The target was the histidine kinase/HSP90-like ATPase domain-containing protein from Paenibacillus baekrokdamisoli, possibly just one domain of it.

Target sequence: MEVNKIKECITQRYPKWNVYIEPSGRSVWVSMNDGGINFFEVEVREEGVGITRRREVEEIDFSGHDEAFKDLEETFIYIDKNLIMK

Starting minibinder: SLSVAAVLEIAELKAKRQSLVDQYKAVEKAGGSYNELNDILRQILKVKRQIYAVAERDMLEEAMNQ

Here is the predicted structure of the unmutated complex.
Amino acid sequence: MEVNKIKECITQRYPKWNVYIEPSGRSVWVSMNDGGINFFEVEVREEGVGITRRREVEEIDFSGHDEAFKDLEETFIYIDKNLIMK
Amino acid sequence: SLSVAAVLEIAELKAKRQSLVDQYKAVEKAGGSYNELNDILRQILKVKRQIYAVAERDMLEEAMNQ
């Protein structure tokens, strides 16, 4: 999926969030936050989408994702229903 | 094992990551906003990805030299 299309999808669904998008090899990395506690990183590949919510700053040898989805739409539904804190 | 060039590059990135972690903790202790903390956290995680990318690139280059 193209970087511009990913940005449109995120900005349309999360219009006031801070969004940063970086292509890297076969992946497009997204960092997004609401200016508060909600901070997510998303890795978009052809085969699927991974999400990480953790706010750990300590050195931890961990490279996996907390959850994985087949596309961005499922990822956004999961975020809205399960991860956003008020 | 990693090449000398990769070890040096990773050491530089680890120093950058530690500086960002120290900055995060200082801002947190000072009662900084989530916007400030989230920006530093984003940079920390980006440096972590850069470290893994250097190690991966170096291992692939060594395998291709066999």

Every structure and every change in binding here was computed, not measured.

The first variant changed the binder's Y to K at position 24 and K to R at position 48. Y24, in helix 1, had rested on target V57, while K48, in helix 2, only grazed target I60 and F62. With these changes adopted, the target was predicted to be held far more weakly. No reliable pose emerged. Losing the aromatic cover over V57 may have mattered, but the two changes could not be separated.

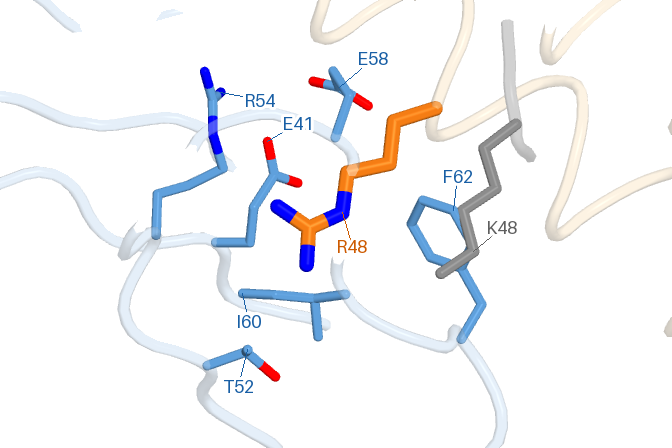
K to R at position 48 near target I60 and F62, with the old side chain gray, the new one orange and target residues blue. In every panel, a dashed line is a polar contact in that particular model; only those that persist from model to model count as bonds in the text.

Again from the starting design came A to E at position 5, L to M at 41 and L to F at 45. A5 had no lasting contact; in helix 2, L41 lay against target F39 and R55, and L45 against target F39 and E41. The changes helped predicted binding, giving a new best design so far. M41 met target F39 and R54, F45 extended its reach to target T52 and I60, and E5 stayed clear of the interface. Fuller nonpolar packing around F39 was a plausible reason.

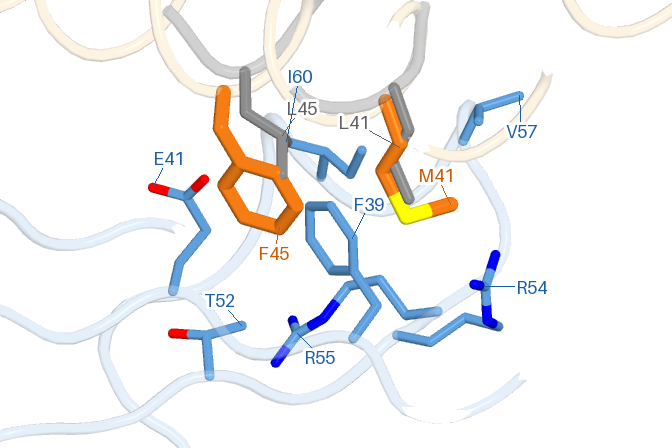
L to M at position 41 and L to F at 45, with target F39, E41, T52, R54 and I60.

On that design, K went to L at position 25 and E to G at 56. K25, in helix 1, had formed a salt bridge with target E58; E56 was a loop residue without a steady partner. The pair favored binding in the model, and this became the best design so far, with all five changes carried forward. L25 traded the bridge for packing on target V57 and E58. G56 touched nothing consistently, but binder K46 gained a salt bridge to target E22, and binder Y52 a hydrogen bond to the target G64 backbone. A more flexible loop may have let the binder settle better.

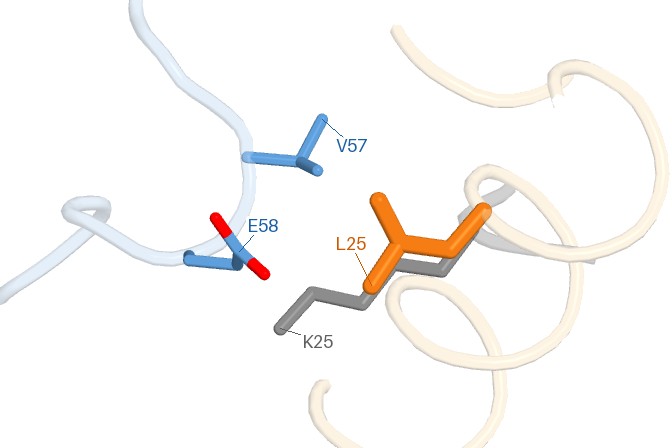
K to L at position 25, beside target V57 and E58.

Next were R to M at position 17, R to L at 42 and R to A at 57. R17 in helix 1 had hydrogen-bonded to the target I60 backbone, R42 in helix 2 lay across target Y20, S31 and F39, and loop residue R57 touched target F62. What this did to predicted binding was weaken it, so the changes were dropped. M17 touched target F62 but lacked the hydrogen bond, L42 no longer reached target S31, and A57 lost contact. Binder N35 also lost its bond to target N18. These polar losses may have added up.

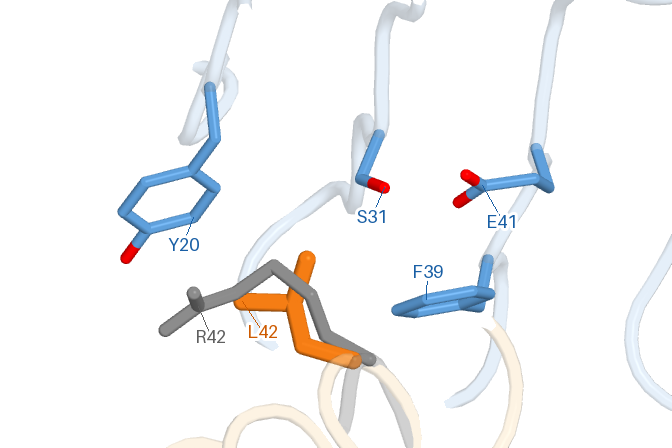
R to L at position 42, with target Y20, S31 and F39.

Helix 2 then received K to M at position 48 and Y to E at 52. K48 had bonded to the target S63 backbone, while Y52 sat on target F62 and S63 and bonded to the G64 backbone. With both in place, the modelled hold on the target was much weaker, and no dependable pose was found. Methionine cannot replace lysine's hydrogen bond and glutamate lacks tyrosine's ring, so the grip on this target loop probably failed.

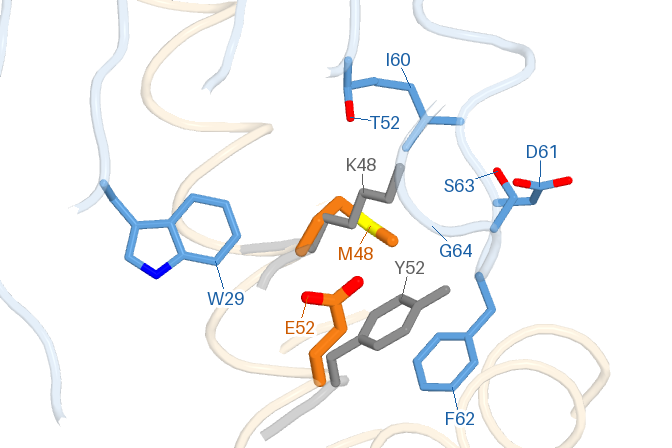
K to M at position 48 and Y to E at 52, laid onto the earlier pose near target F62, S63 and G64.

Another variant combined V to W at position 21, M to V at 59 and L to P at 60. V21 in helix 1 had touched target V57. In helix 3, M59 contacted target W29, G64 and H65, while L60 leaned on target R45, G48 and V49 and bonded through its backbone to target E43. The changes badly hurt predicted binding and left no trustworthy pose. Tryptophan could have crowded V57, valine shortened the reach, and proline removed a backbone hydrogen-bond donor.

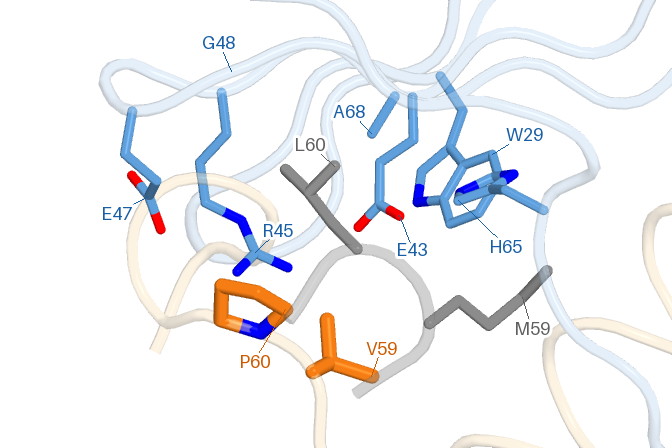
L to P at position 60 and M to V at 59, laid onto the earlier pose near target W29, E43, R45 and H65.

Then came F to L at position 45, D to Q at 58 and M to H at 64. F45 had covered target F39, E41 and T52. Loop residue D58 paired with target R45, despite lying near the like-charged target E43, and M64 in helix 3 touched target E47. This set strongly disfavored binding in the prediction. The pose shifted, Q58 and H64 lost their contacts, and binder Y24, N35 and N38 lost hydrogen bonds. L45 still packed on target F39 and E41, so the lost salt bridge was a reasonable, though unproven, suspect.

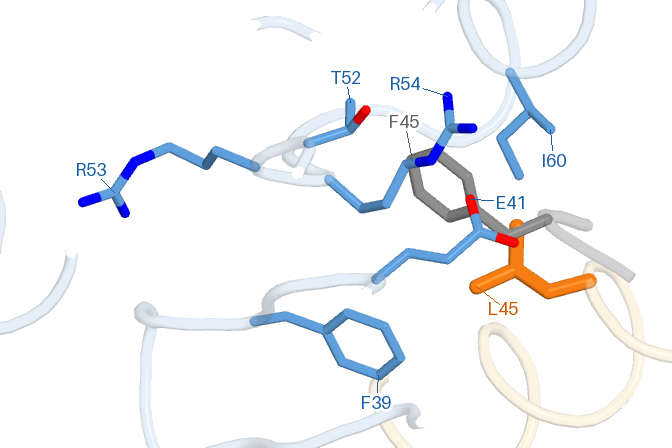
F to L at position 45, with target F39, E41, T52, R54 and I60.

F to Y at position 45, on the target F39 patch, was paired with R to A at 57, beside target F62. Their computed effect was to leave binding about as it was, and the best design so far stayed. Y45 kept the ring's contacts, added target I60 and bonded to the target R53 backbone, while A57 touched nothing steadily. Either both changes were minor or they canceled out.

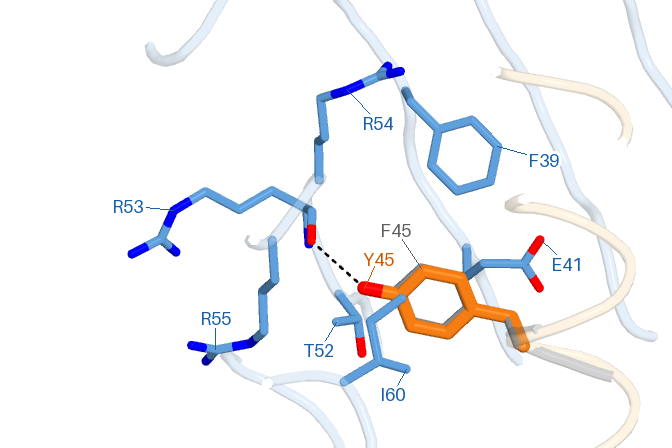
F to Y at position 45, with target F39, E41, T52, R53 and I60.

Position 45 was also changed from F to M, along with Q to L at 50, a helix 2 site without a regular target partner. The target was expected to be held about equally tightly, and neither change was kept. M45 retained target F39 and E41 but lost T52, and L50 stayed uninvolved. A flexible nonpolar chain could apparently stand in for the ring.

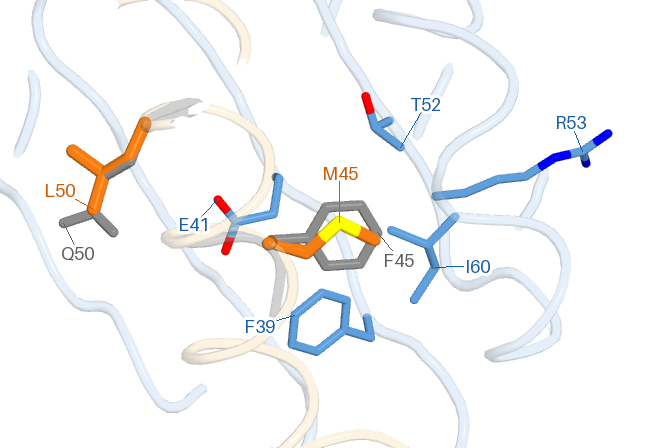
F to M at position 45 and Q to L at 50, with target F39, E41 and T52.

The following variant made R to K at position 17, F to Y at 45 and A to R at 63. R17 had bonded to target I60, F45 covered target F39, and A63 in helix 3 touched target H65. The changes were roughly neutral for predicted binding and were not carried forward. K17 preserved the backbone bond, Y45 again bonded to target R53, and R63 gained a bond to the target D66 backbone and a salt bridge with target E67. The extra contacts brought no clear gain, perhaps because water competes for such polar groups.

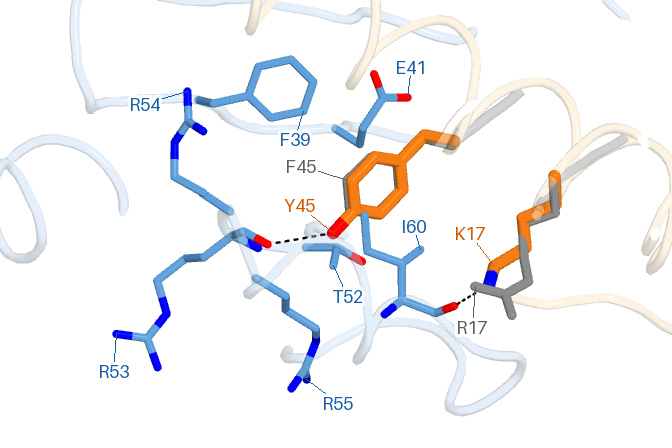
F to Y at position 45 and R to K at 17, with target F39, R53 and I60.

After that came Y to A at position 24, N to V at 38 and D to Q at 58. Y24 had bonded to target R54 and covered target V57. N38, in helix 2, bonded to target N33, R54 and the G36 backbone, and D58 paired with target R45. The trio heavily disfavored modelled binding, and no convincing pose remained. Alanine and valine side chains cannot hydrogen-bond, so the network around R54 probably collapsed, on top of the lost charge pair.

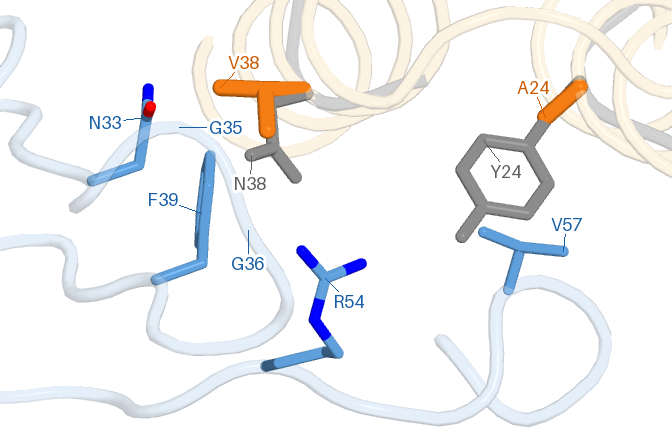
N to V at position 38 and Y to A at 24, laid onto the earlier pose near target N33, G36, R54 and V57.

A further variant had L to K at position 25, R to L at 57 and M to W at 64, where the old residues touched target V57 and E58, F62, and E47 respectively. Together they left predicted binding essentially unchanged and were set aside. K25 restored the salt bridge to target E58, L57 lost contact, and W64 moved onto target A68 and F69. This suggested that leucine at 25 was not essential to the earlier gain.

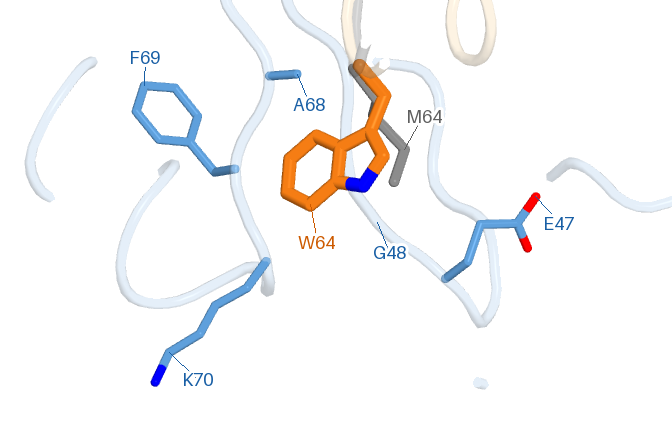
M to W at position 64, with target E47, A68 and F69.

L to A at position 25, next to target V57 and E58, was then tried with A to S at 63, next to target H65. With these adopted, the computed hold was about as tight as before, so the best design so far stood. A25 lost its contacts, and S63 added a bond to the target H65 backbone. Both sites seemed forgiving.

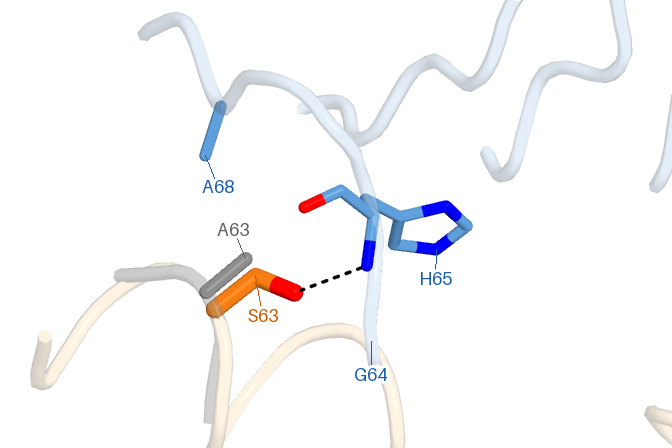
A to S at position 63, with target G64, H65 and A68.

Next, V became P at position 21 and R became L at 49. V21 had touched target V57, while R49 in helix 2 paired with target E22 and lay on target W29. The changes greatly hurt predicted binding. Both new residues kept their packing partners, but the salt bridge vanished, as did hydrogen bonds from binder Y24, N35 and N38. Proline may have distorted helix 1, and leucine could not complement the acidic E22.

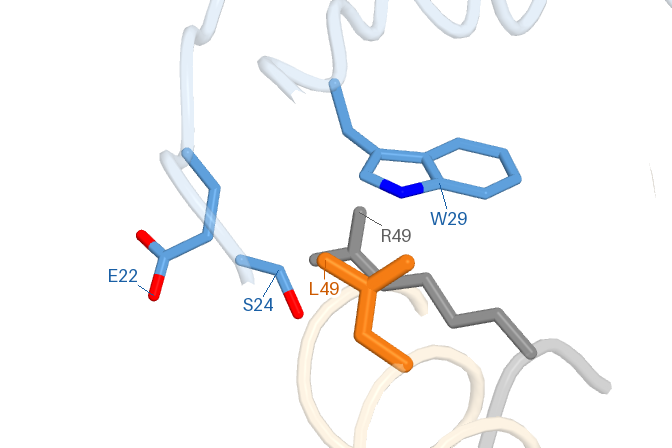
R to L at position 49, with target E22, S24 and W29.

Y to F at position 34 came with K to M at 48 and M to G at 59. Y34, early in helix 2, had rested on target G36 and I37, K48 bonded to target S63, and M59 lay against target W29, G64 and H65. The combination sharply disfavored binding in the model, with no credible pose. Since phenylalanine keeps the ring, the lost lysine bond and methionine packing seemed the likelier causes.

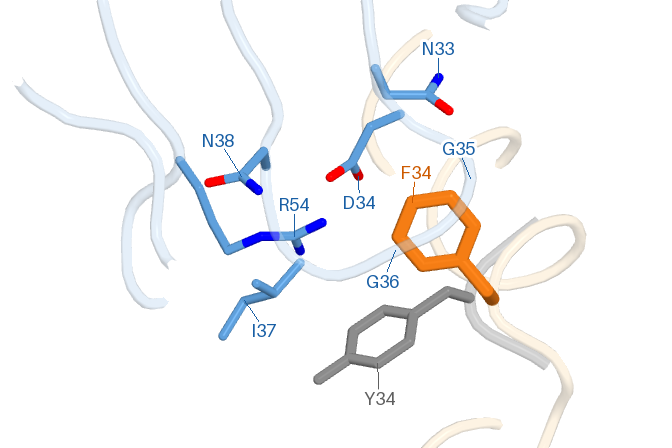
Y to F at position 34, laid onto the earlier pose near target G36 and I37.

K to V at position 46 was combined with L to K at 60. K46, in helix 2, had paired with target E22, and L60 had nestled against target R45, G48 and V49. Their predicted effect was to weaken binding greatly. The pose moved, neither new residue held a contact, and binder M64 left target E47. Valine could not form the salt bridge, and lysine beside target R45 may have been repelled.

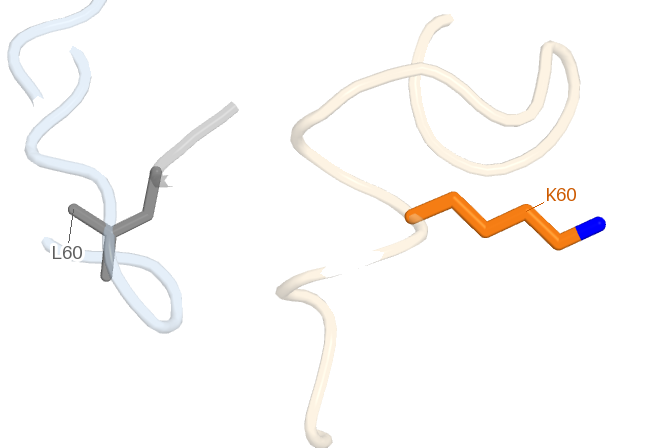
L to K at position 60, with the old binder laid onto the new pose and no target residue close enough to draw.

The overall best was the third variant, carrying A to E at position 5, K to L at 25, L to M at 41, L to F at 45 and E to G at 56. It had a confidently modelled interface and was predicted to bind far better than the starting design.

Final sequence: SLSVEAVLEIAELKAKRQSLVDQYLAVEKAGGSYNELNDIMRQIFKVKRQIYAVAGRDMLEEAMNQ

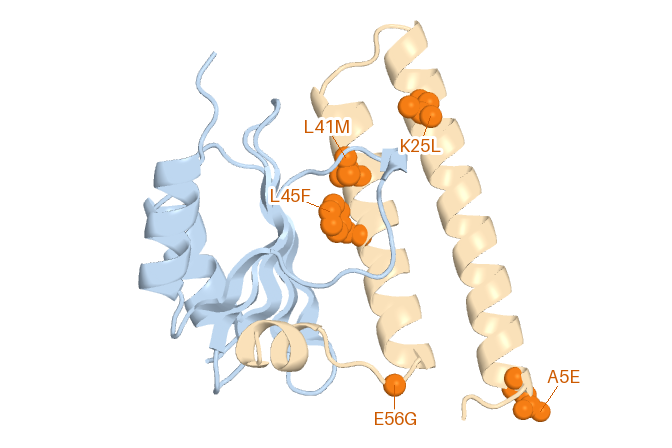
The whole final complex, with the target pale blue, the binder pale orange and side chains differing from the start as orange spheres.

Every variant changed several residues, so lessons about single positions remained inferences. The predictions favored nonpolar packing around target F39, with binder M41 and F45 (Y or M also served at 45), and cover for target V57 from binder V21 and Y24. They favored keeping the hydrogen bonds of binder Y24, N35 and N38, a donor such as R or K at 17, the long R42 side chain, and binder K48 and Y52 against the target loop from F62 to G64. Binder K46 and R49 suited target E22, binder D58 suited target R45, and nonpolar M59 and L60 appeared to anchor helix 3.

Binder positions 25, 50, 57 and 63 tolerated substitution, and extra contacts at 63 or 64 brought no clear predicted gain. The predictions argued against prolines at helical contact sites, shrinking or charging the nonpolar anchors, and removing the side chains that bonded to the target's backbone or paired with its E22 and R45.